Engineer: How does a binder grip a site where hydrophobic side chains lie among charged ones and stretches of exposed backbone? That is the problem posed by our target, an excisionase (DUF1233) from Gammaproteobacteria.

Target sequence: MSQVIFNEEWVVESRLTERTGLTEGQIKNYRQKLWVEGVHFKRLTALGQTDNSKGLLWYNYPKINQLVQDA

Starting minibinder, 92 residues: SNISFLLYIEVLKVVRKLLKEIKKLGRKPTEAEIERMAEEAFKELKKKFPGKLRELAKKFMSVASSFSSPEMQRIMQSIARRFSNLVAKYLQ

Co-folded model of the target and the binder:
């Protein structure tokens, strides 16, 4: 059986703060100034919509971590 | 390296601008619009890092390929490809 390697692991903010040590304010600042929607984060409603500003924020932890490693 | 990170940051800024433009259209961009967006990105990045255009093109394609939406990935890759062509022509 092949080993599955995931390039995506979508987490909500509380998990991101736990894994990275970033504060909510730091995450908001990066989301607004550095991270790219559709790459590092996305909004997702309970109905699965991604084009609604009311959706819950999900973060792509591997991509955020890769950005740090590329620094 | 510090310079490699700065180049990546500038690419992210350009991609964020292009993403806003694409969303504002409310439809799939035309080939002419894709070409114009690539030219805009080329002008901006050349102004900031004229000696690093090949590396910027590689980073642009990398970011474009990282979009989770297949449709947005195709659009951004088309822009990044046009950007790469502009770099190749400029450095000839």
């Amino acid at each position: 059986m092949s080993q599955v390697i995931f390039n995506e692991e979508w987490v909500v903010e509380s998990r991101l703060t736990e894994r990275t040590g970033l504060t909510e304010g730091q995450i908001k600042n990066y989301r607004q100034k550095l991270w790219v929607e559709g790459v590092h984060f996305k909004r997702l409603t309970a109905l699965g919509q991604t084009d609604n500003s009311k959706g819950l924020l999900w973060y792509n932890y591997p991509k955020i971590n890769q950005l740090v490693q590329d620094a | 390296s510090n310079i490699s990170f700065l180049l990546y940051i500038e690419v992210l800024k350009v991609v964020r601008k292009l993403l806003k433009e694409i969303k504002k259209l409310g439809r799939k961009p035309t080939e002419a619009e894709i070409e114009r967006m690539a030219e805009e990105a080329f002008k901006e990045l050349k102004k900031k890092f004229p000696g690093k255009l090949r590396e910027l093109a590689k980073k642009f394609m990398s970011v474009a390929s990282s979009f989770s939406s297949p449709e947005m990935q195709r659009i951004m890759q088309s822009i990044a490809r046009r950007f790469s062509n502009l770099v190749a022509k400029y450095l000839q």

Analyst: It has to cover the greasy parts while giving partners to the polar groups it takes out of water. All the structures and changes in binding here come from computation, not measurement. Each trial is compared with the best design so far, the reference.

Engineer: What does R16→Y do, in the binder's first helix?

Analyst: It brings a large predicted loss. R16 hydrogen-bonds to the backbone of target R31, Q32 and W35 and lies against K33, L34 and V36. With tyrosine, no reliable bound arrangement emerges, probably because a rigid ring with a hydroxyl cannot replace arginine's spread of hydrogen-bond donors.

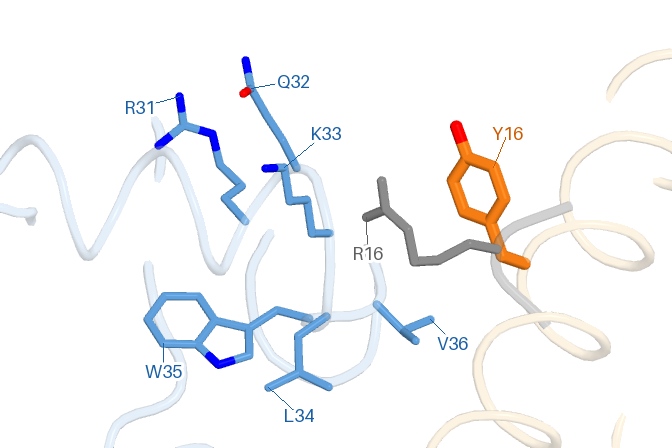
R16→Y, with the old side chain gray, the new one orange, and target residues R31 to V36 blue. Each close-up shows one of several predicted models, with close polar atoms joined by dashes; some don't hold up in repeat predictions, and the text doesn't count them.

Engineer: And F67→R, in the loop after the binder's third helix?

Analyst: That is computed to be highly unfavorable. The phenyl ring covers target V36, G38 and V39, whereas the arginine variant cannot be placed with confidence. Burying a charge on that nonpolar patch is likely costly.

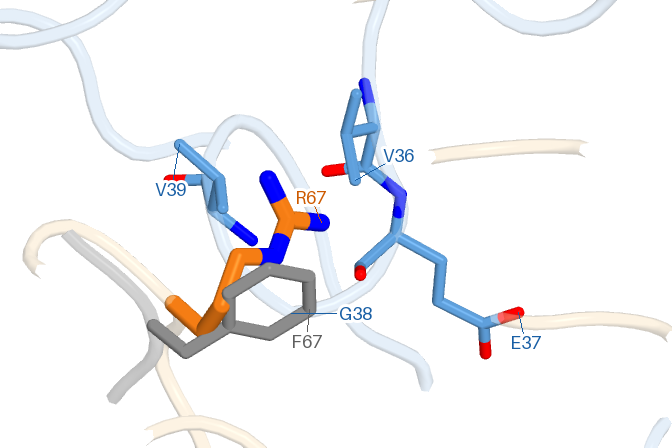
F67→R, laid onto the earlier pose, beside target V36 to V39.

Engineer: What about Y8→K/Q73→R?

Analyst: The pair gives a large predicted gain and becomes the reference. In the first helix, K8 keeps tyrosine's contact with target L67 and adds a salt bridge to D70. Binder position 73, in the fourth helix, has no stable contact before or after. Elsewhere, binder L12 loses target L34, and binder S66 its hydrogen bond to target K63. The salt bridge is the plausible source of the gain, though neither mutation is tested alone.

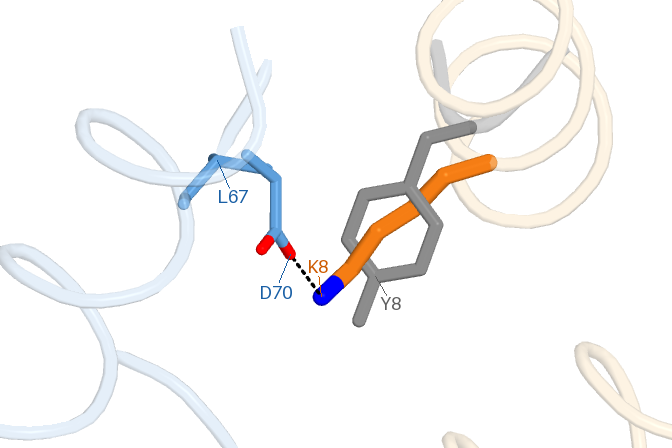
Y8→K with target L67 and D70.

Engineer: How does S66→A fare, at the end of the third helix?

Analyst: It is predicted to be neutral, so the reference stands. Serine rests on target V39. Alanine does too, while also touching target K63 and hydrogen-bonding to it through its backbone. The hydroxyl seems dispensable, but the extra contacts bring no evident benefit.

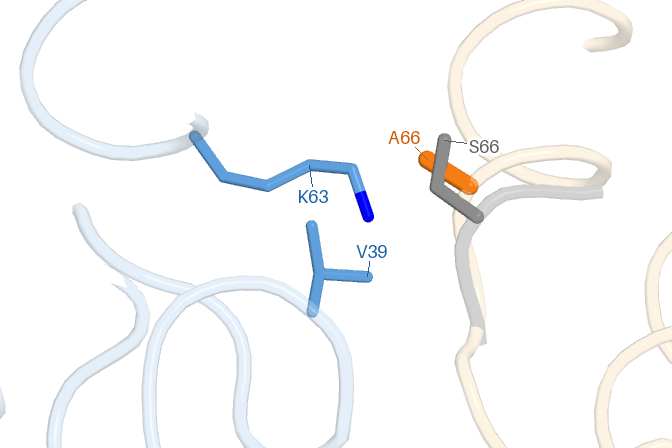
S66→A near target V39 and K63.

Engineer: What does R16→Y do in this reference?

Analyst: The predicted effect is again strongly negative. Arginine's hydrogen bonds to the target backbone give way to an uncertain placement of the whole binder. The salt bridge from binder K8 apparently cannot compensate.

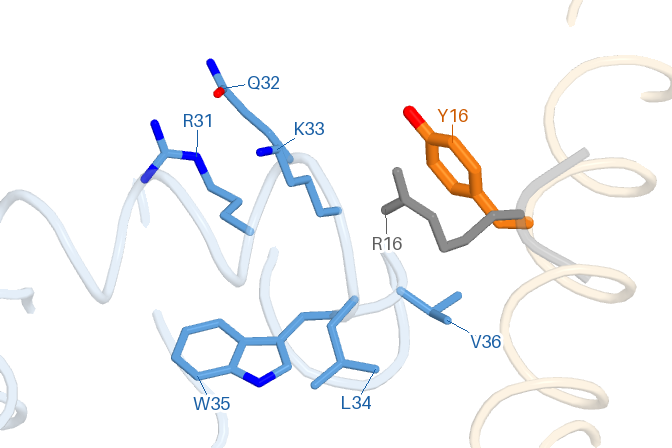
R16→Y alongside target R31 through V36.

Engineer: And S66→R?

Analyst: That variant is expected to be a weaker binder. Position 66 leaves target V39 for K63, touching it and making a backbone hydrogen bond, while binder S68 gains hydrogen bonds to target E8 and K63. Placing a positive charge beside that lysine may cost more than the new bonds repay.

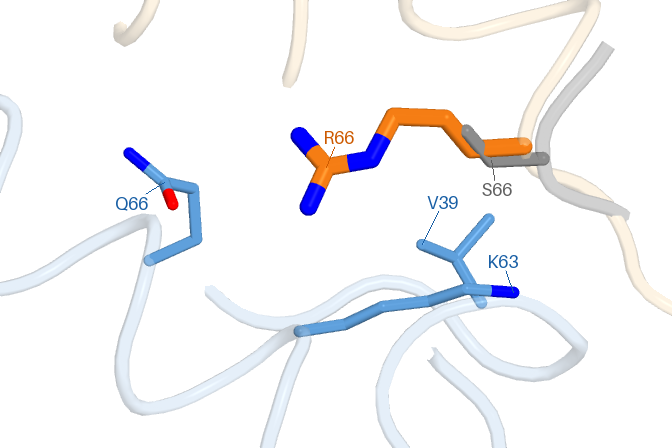
S66→R with target V39, K63 and Q66.

Engineer: What comes of I9→V, in the first helix?

Analyst: It is computed to be favorable and is carried forward. Isoleucine only grazes target L34, while valine, though smaller, settles against it. Both are branched and hydrophobic, so the shorter side chain probably just fits the space better.

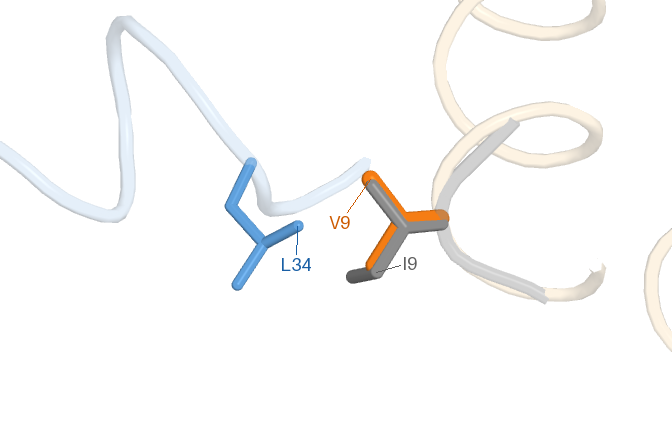
I9→V next to target L34.

Engineer: And K43→R, in the second helix?

Analyst: Predicted binding is essentially unchanged, and lysine stays. Neither residue holds a contact with the target, and the charge is the same.

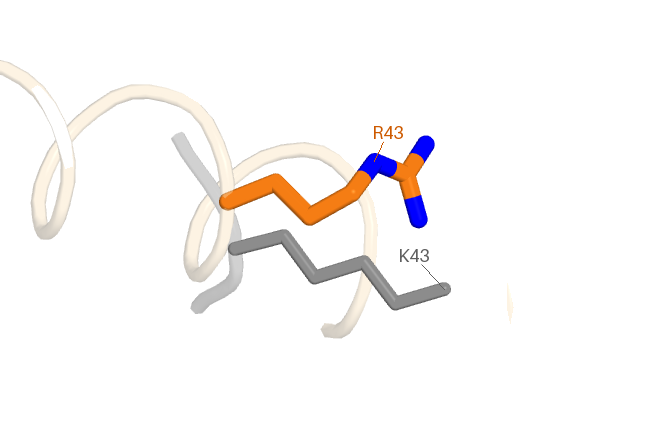
K43→R, with no target residue near enough to draw.

Engineer: What about R16→W/K23→H, both in the first helix?

Analyst: Together they are predicted to be severely deleterious. The reference has R16 bonded to the target backbone and K23 in a salt bridge with target E37; the variant has no trustworthy pose. Tryptophan is a poor mimic of arginine and histidine is mostly uncharged, so either could contribute.

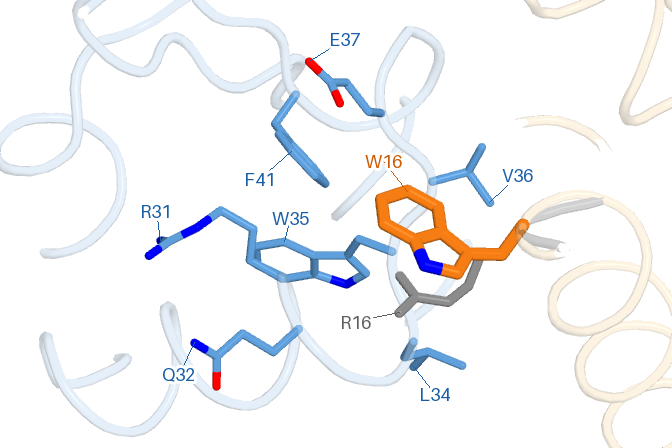
R16→W, overlaid on the earlier pose, with target residues including R31, Q32, W35 and E37.

Engineer: How does V15→L/S66→E/S68→N compare?

Analyst: It is computed to be about even and is not kept. Binder position 15 loses target V36, and E66 trades target V39 for a salt bridge with K63. Binder N68 keeps serine's backbone-to-backbone hydrogen bond with target G38 and reaches W10, while binder L12 picks up target H40. Gains and losses may cancel.

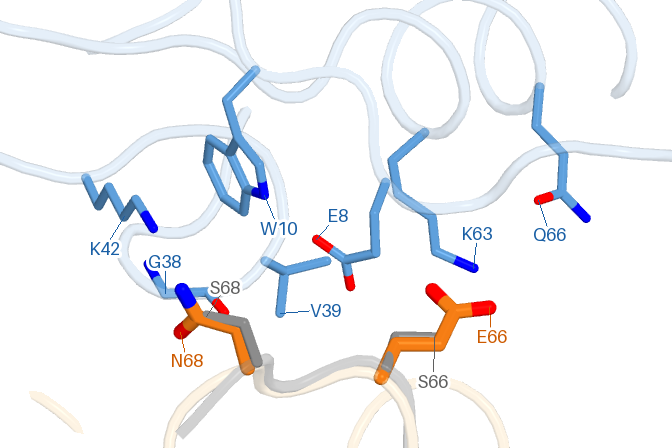
S68→N and S66→E among target residues including W10, G38, V39 and K63.

Engineer: And R16→M/S66→L?

Analyst: That is a large predicted loss. Where binder R16 bonds to the target backbone and S66 meets target V39, the variant offers no dependable structure to compare. Methionine is long and flexible, but its side chain donates no hydrogen bonds. That is a likely cause, although leucine may share the blame.

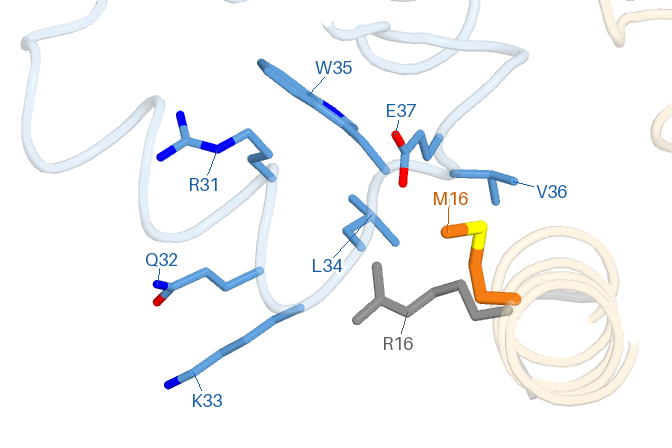
R16→M, superimposed on the earlier pose, with target R31 to E37.

Engineer: What happens with K8→Y/K52→A/S66→A?

Analyst: The result is expected to be a much weaker binder. Y8 still touches target L67 but has no salt bridge to D70. Binder loop position 52 has no lasting contact either way, and A66 adds target K63 to V39. Since alanine at 66 is neutral alone in an earlier reference, suspicion falls mainly on the missing bridge.

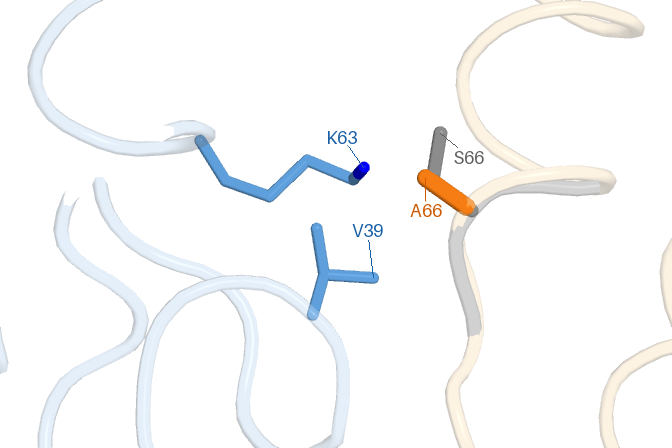
S66→A beside target V39 and K63.

Engineer: And L19→R, in the first helix?

Analyst: The predicted effect is negative. Leucine leans on target E37, and arginine keeps that contact and adds a salt bridge. However, binder K23 loses its own bridge to E37, and binder V15 comes off target V36. The arginine seems merely to displace an existing partner, at the price of some packing.

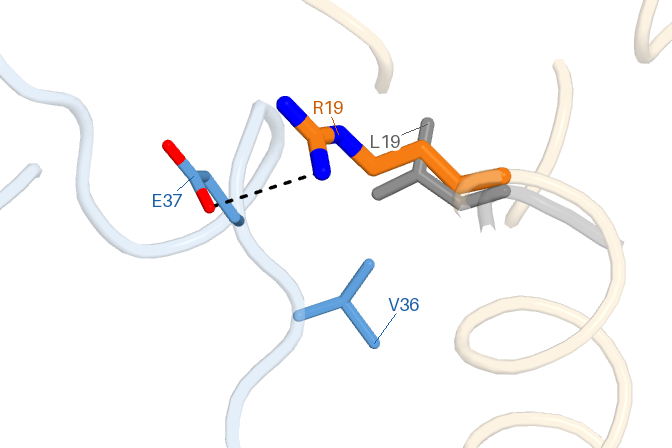
L19→R with target V36 and E37.

Engineer: What about F5→K/R16→Q/S66→L?

Analyst: The set is computed to be very unfavorable. In the first helix, F5 spans target L67, D70 and A71, whereas lysine reaches only A71. Binder Q16 bonds to the backbone of target L34 and W35, giving up R31 and Q32. Binder L66 stays on target V39, and both its backbone and binder S68 gain hydrogen bonds to target K63. Those additions apparently cannot offset the first helix's losses.

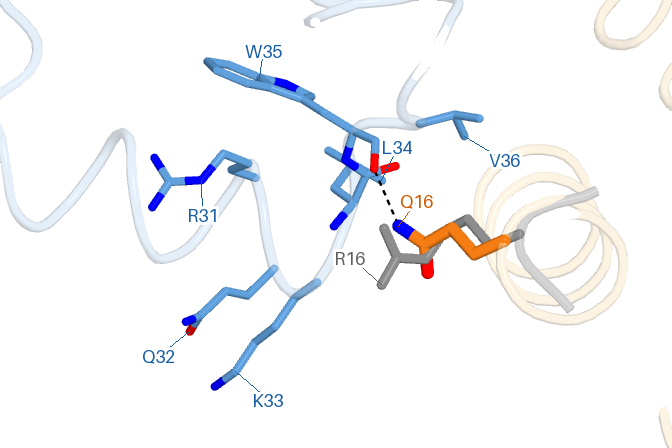
R16→Q facing target R31 to V36.

Engineer: And L7→A/I34→Q/S65→N?

Analyst: The trial is predicted to be neutral, leaving the reference in place. These positions, in the binder's first, second and third helices, make no persistent target contact in either form. Binder S66 regains its hydrogen bond to target K63, to little apparent effect.

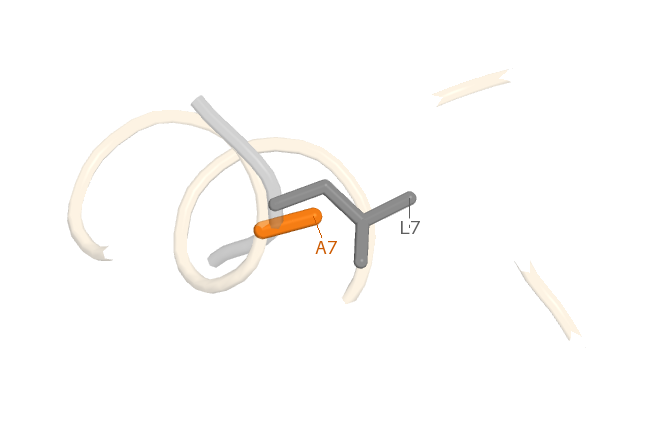
L7→A, with no target residue close enough to show.

Engineer: What does R16→E/F67→L do?

Analyst: It produces a steep predicted loss, and the binder finds no convincing position. Glutamate cannot donate arginine's hydrogen bonds and would probably repel the target's backbone carbonyls. Leucine offers less surface than phenylalanine to target V36, G38 and V39. The two effects cannot be separated.

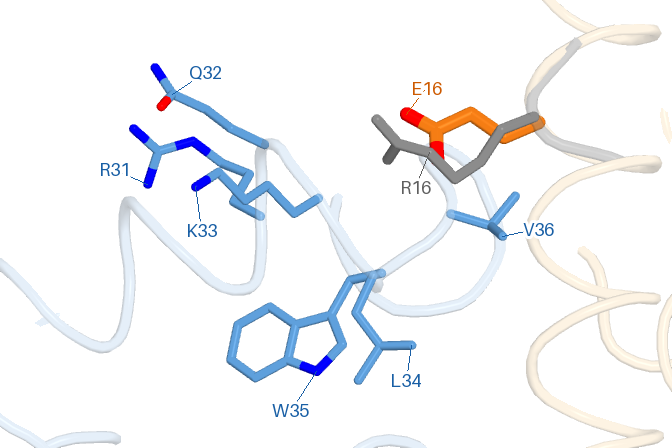
R16→E, placed on the earlier pose, with target R31 to V36.

Engineer: And K8→H/V15→M/F67→M?

Analyst: That is predicted to be strongly deleterious. H8 stays on target L67 but replaces the salt bridge to D70 with a hydrogen bond. Both methionines lose target V36, though M67 retains G38 and V39. New contacts from binder L12, V63 and S66 to target H40, V39 and K63, respectively, do not rescue it. The charge pair and the cover over V36 may matter more.

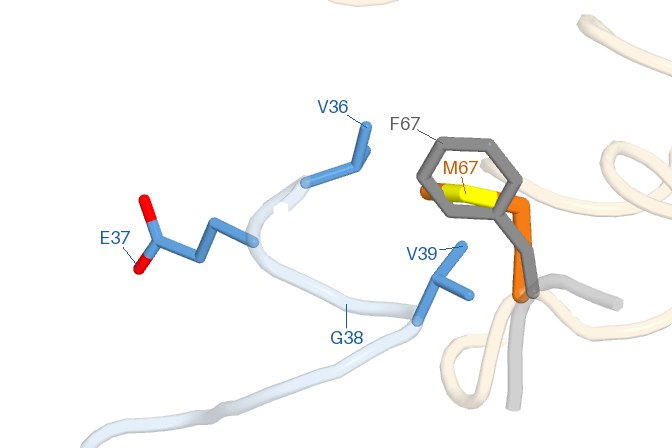
F67→M by target V36 to V39.

Engineer: How about S65→N/S66→A/E71→K?

Analyst: The combination is predicted to be beneficial and becomes the reference. A66 keeps target V39 and adds packing and a backbone hydrogen bond with K63. Binder positions 65 and 71, the latter in the fourth helix, have no stable target contact before or after. Alanine makes the same contacts in its neutral solo trial, so they do not explain the gain.

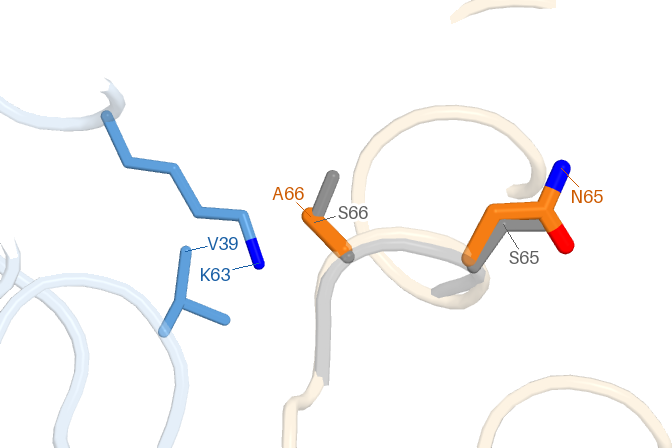
S66→A and S65→N with target V39 and K63.

Engineer: Which design is best overall?

Analyst: That one, carrying Y8→K/I9→V/S65→N/S66→A/E71→K/Q73→R. It is expected to be a much stronger binder than the start, and its interface is modelled with confidence.

Its sequence: SNISFLLKVEVLKVVRKLLKEIKKLGRKPTEAEIERMAEEAFKELKKKFPGKLRELAKKFMSVANAFSSPKMRRIMQSIARRFSNLVAKYLQ

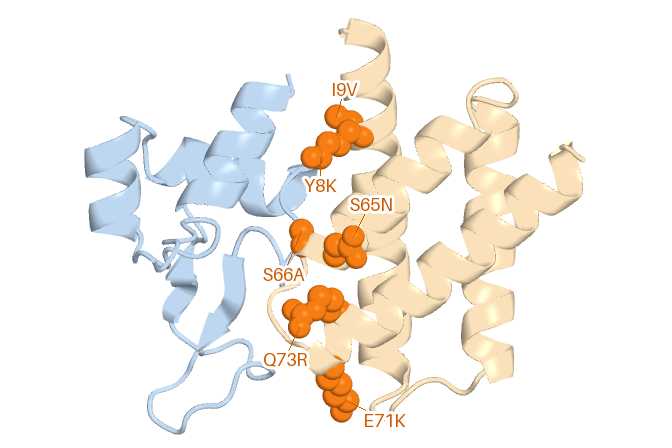
The whole final complex, with the target pale blue, the binder pale orange, and side chains that differ from the start as orange spheres.

Engineer: So what does this target want from a binder?

Analyst: The predictions favor arginine at binder position 16, donating hydrogen bonds to the backbone of target R31, Q32 and W35, and phenylalanine at 67, covering target V36, G38 and V39. They also favor lysine at 8, whose hydrocarbon stem can lie on target L67 while its tip pairs with D70, although that evidence comes from combined mutations.

Around these, the preferred binder has F5 on target L67 and A71, a compact valine at 9 on target L34, L12 and V15 on target V36, and K23 paired with target E37. A small residue suits binder position 66, and position 68 bonds to target G38 through its backbone with either serine or asparagine.

The predictions argue against replacing binder R16, putting arginine on the nonpolar patch or beside target K63, and adding a rival partner for target E37. They give little reason to value a new contact that comes at the expense of an established one.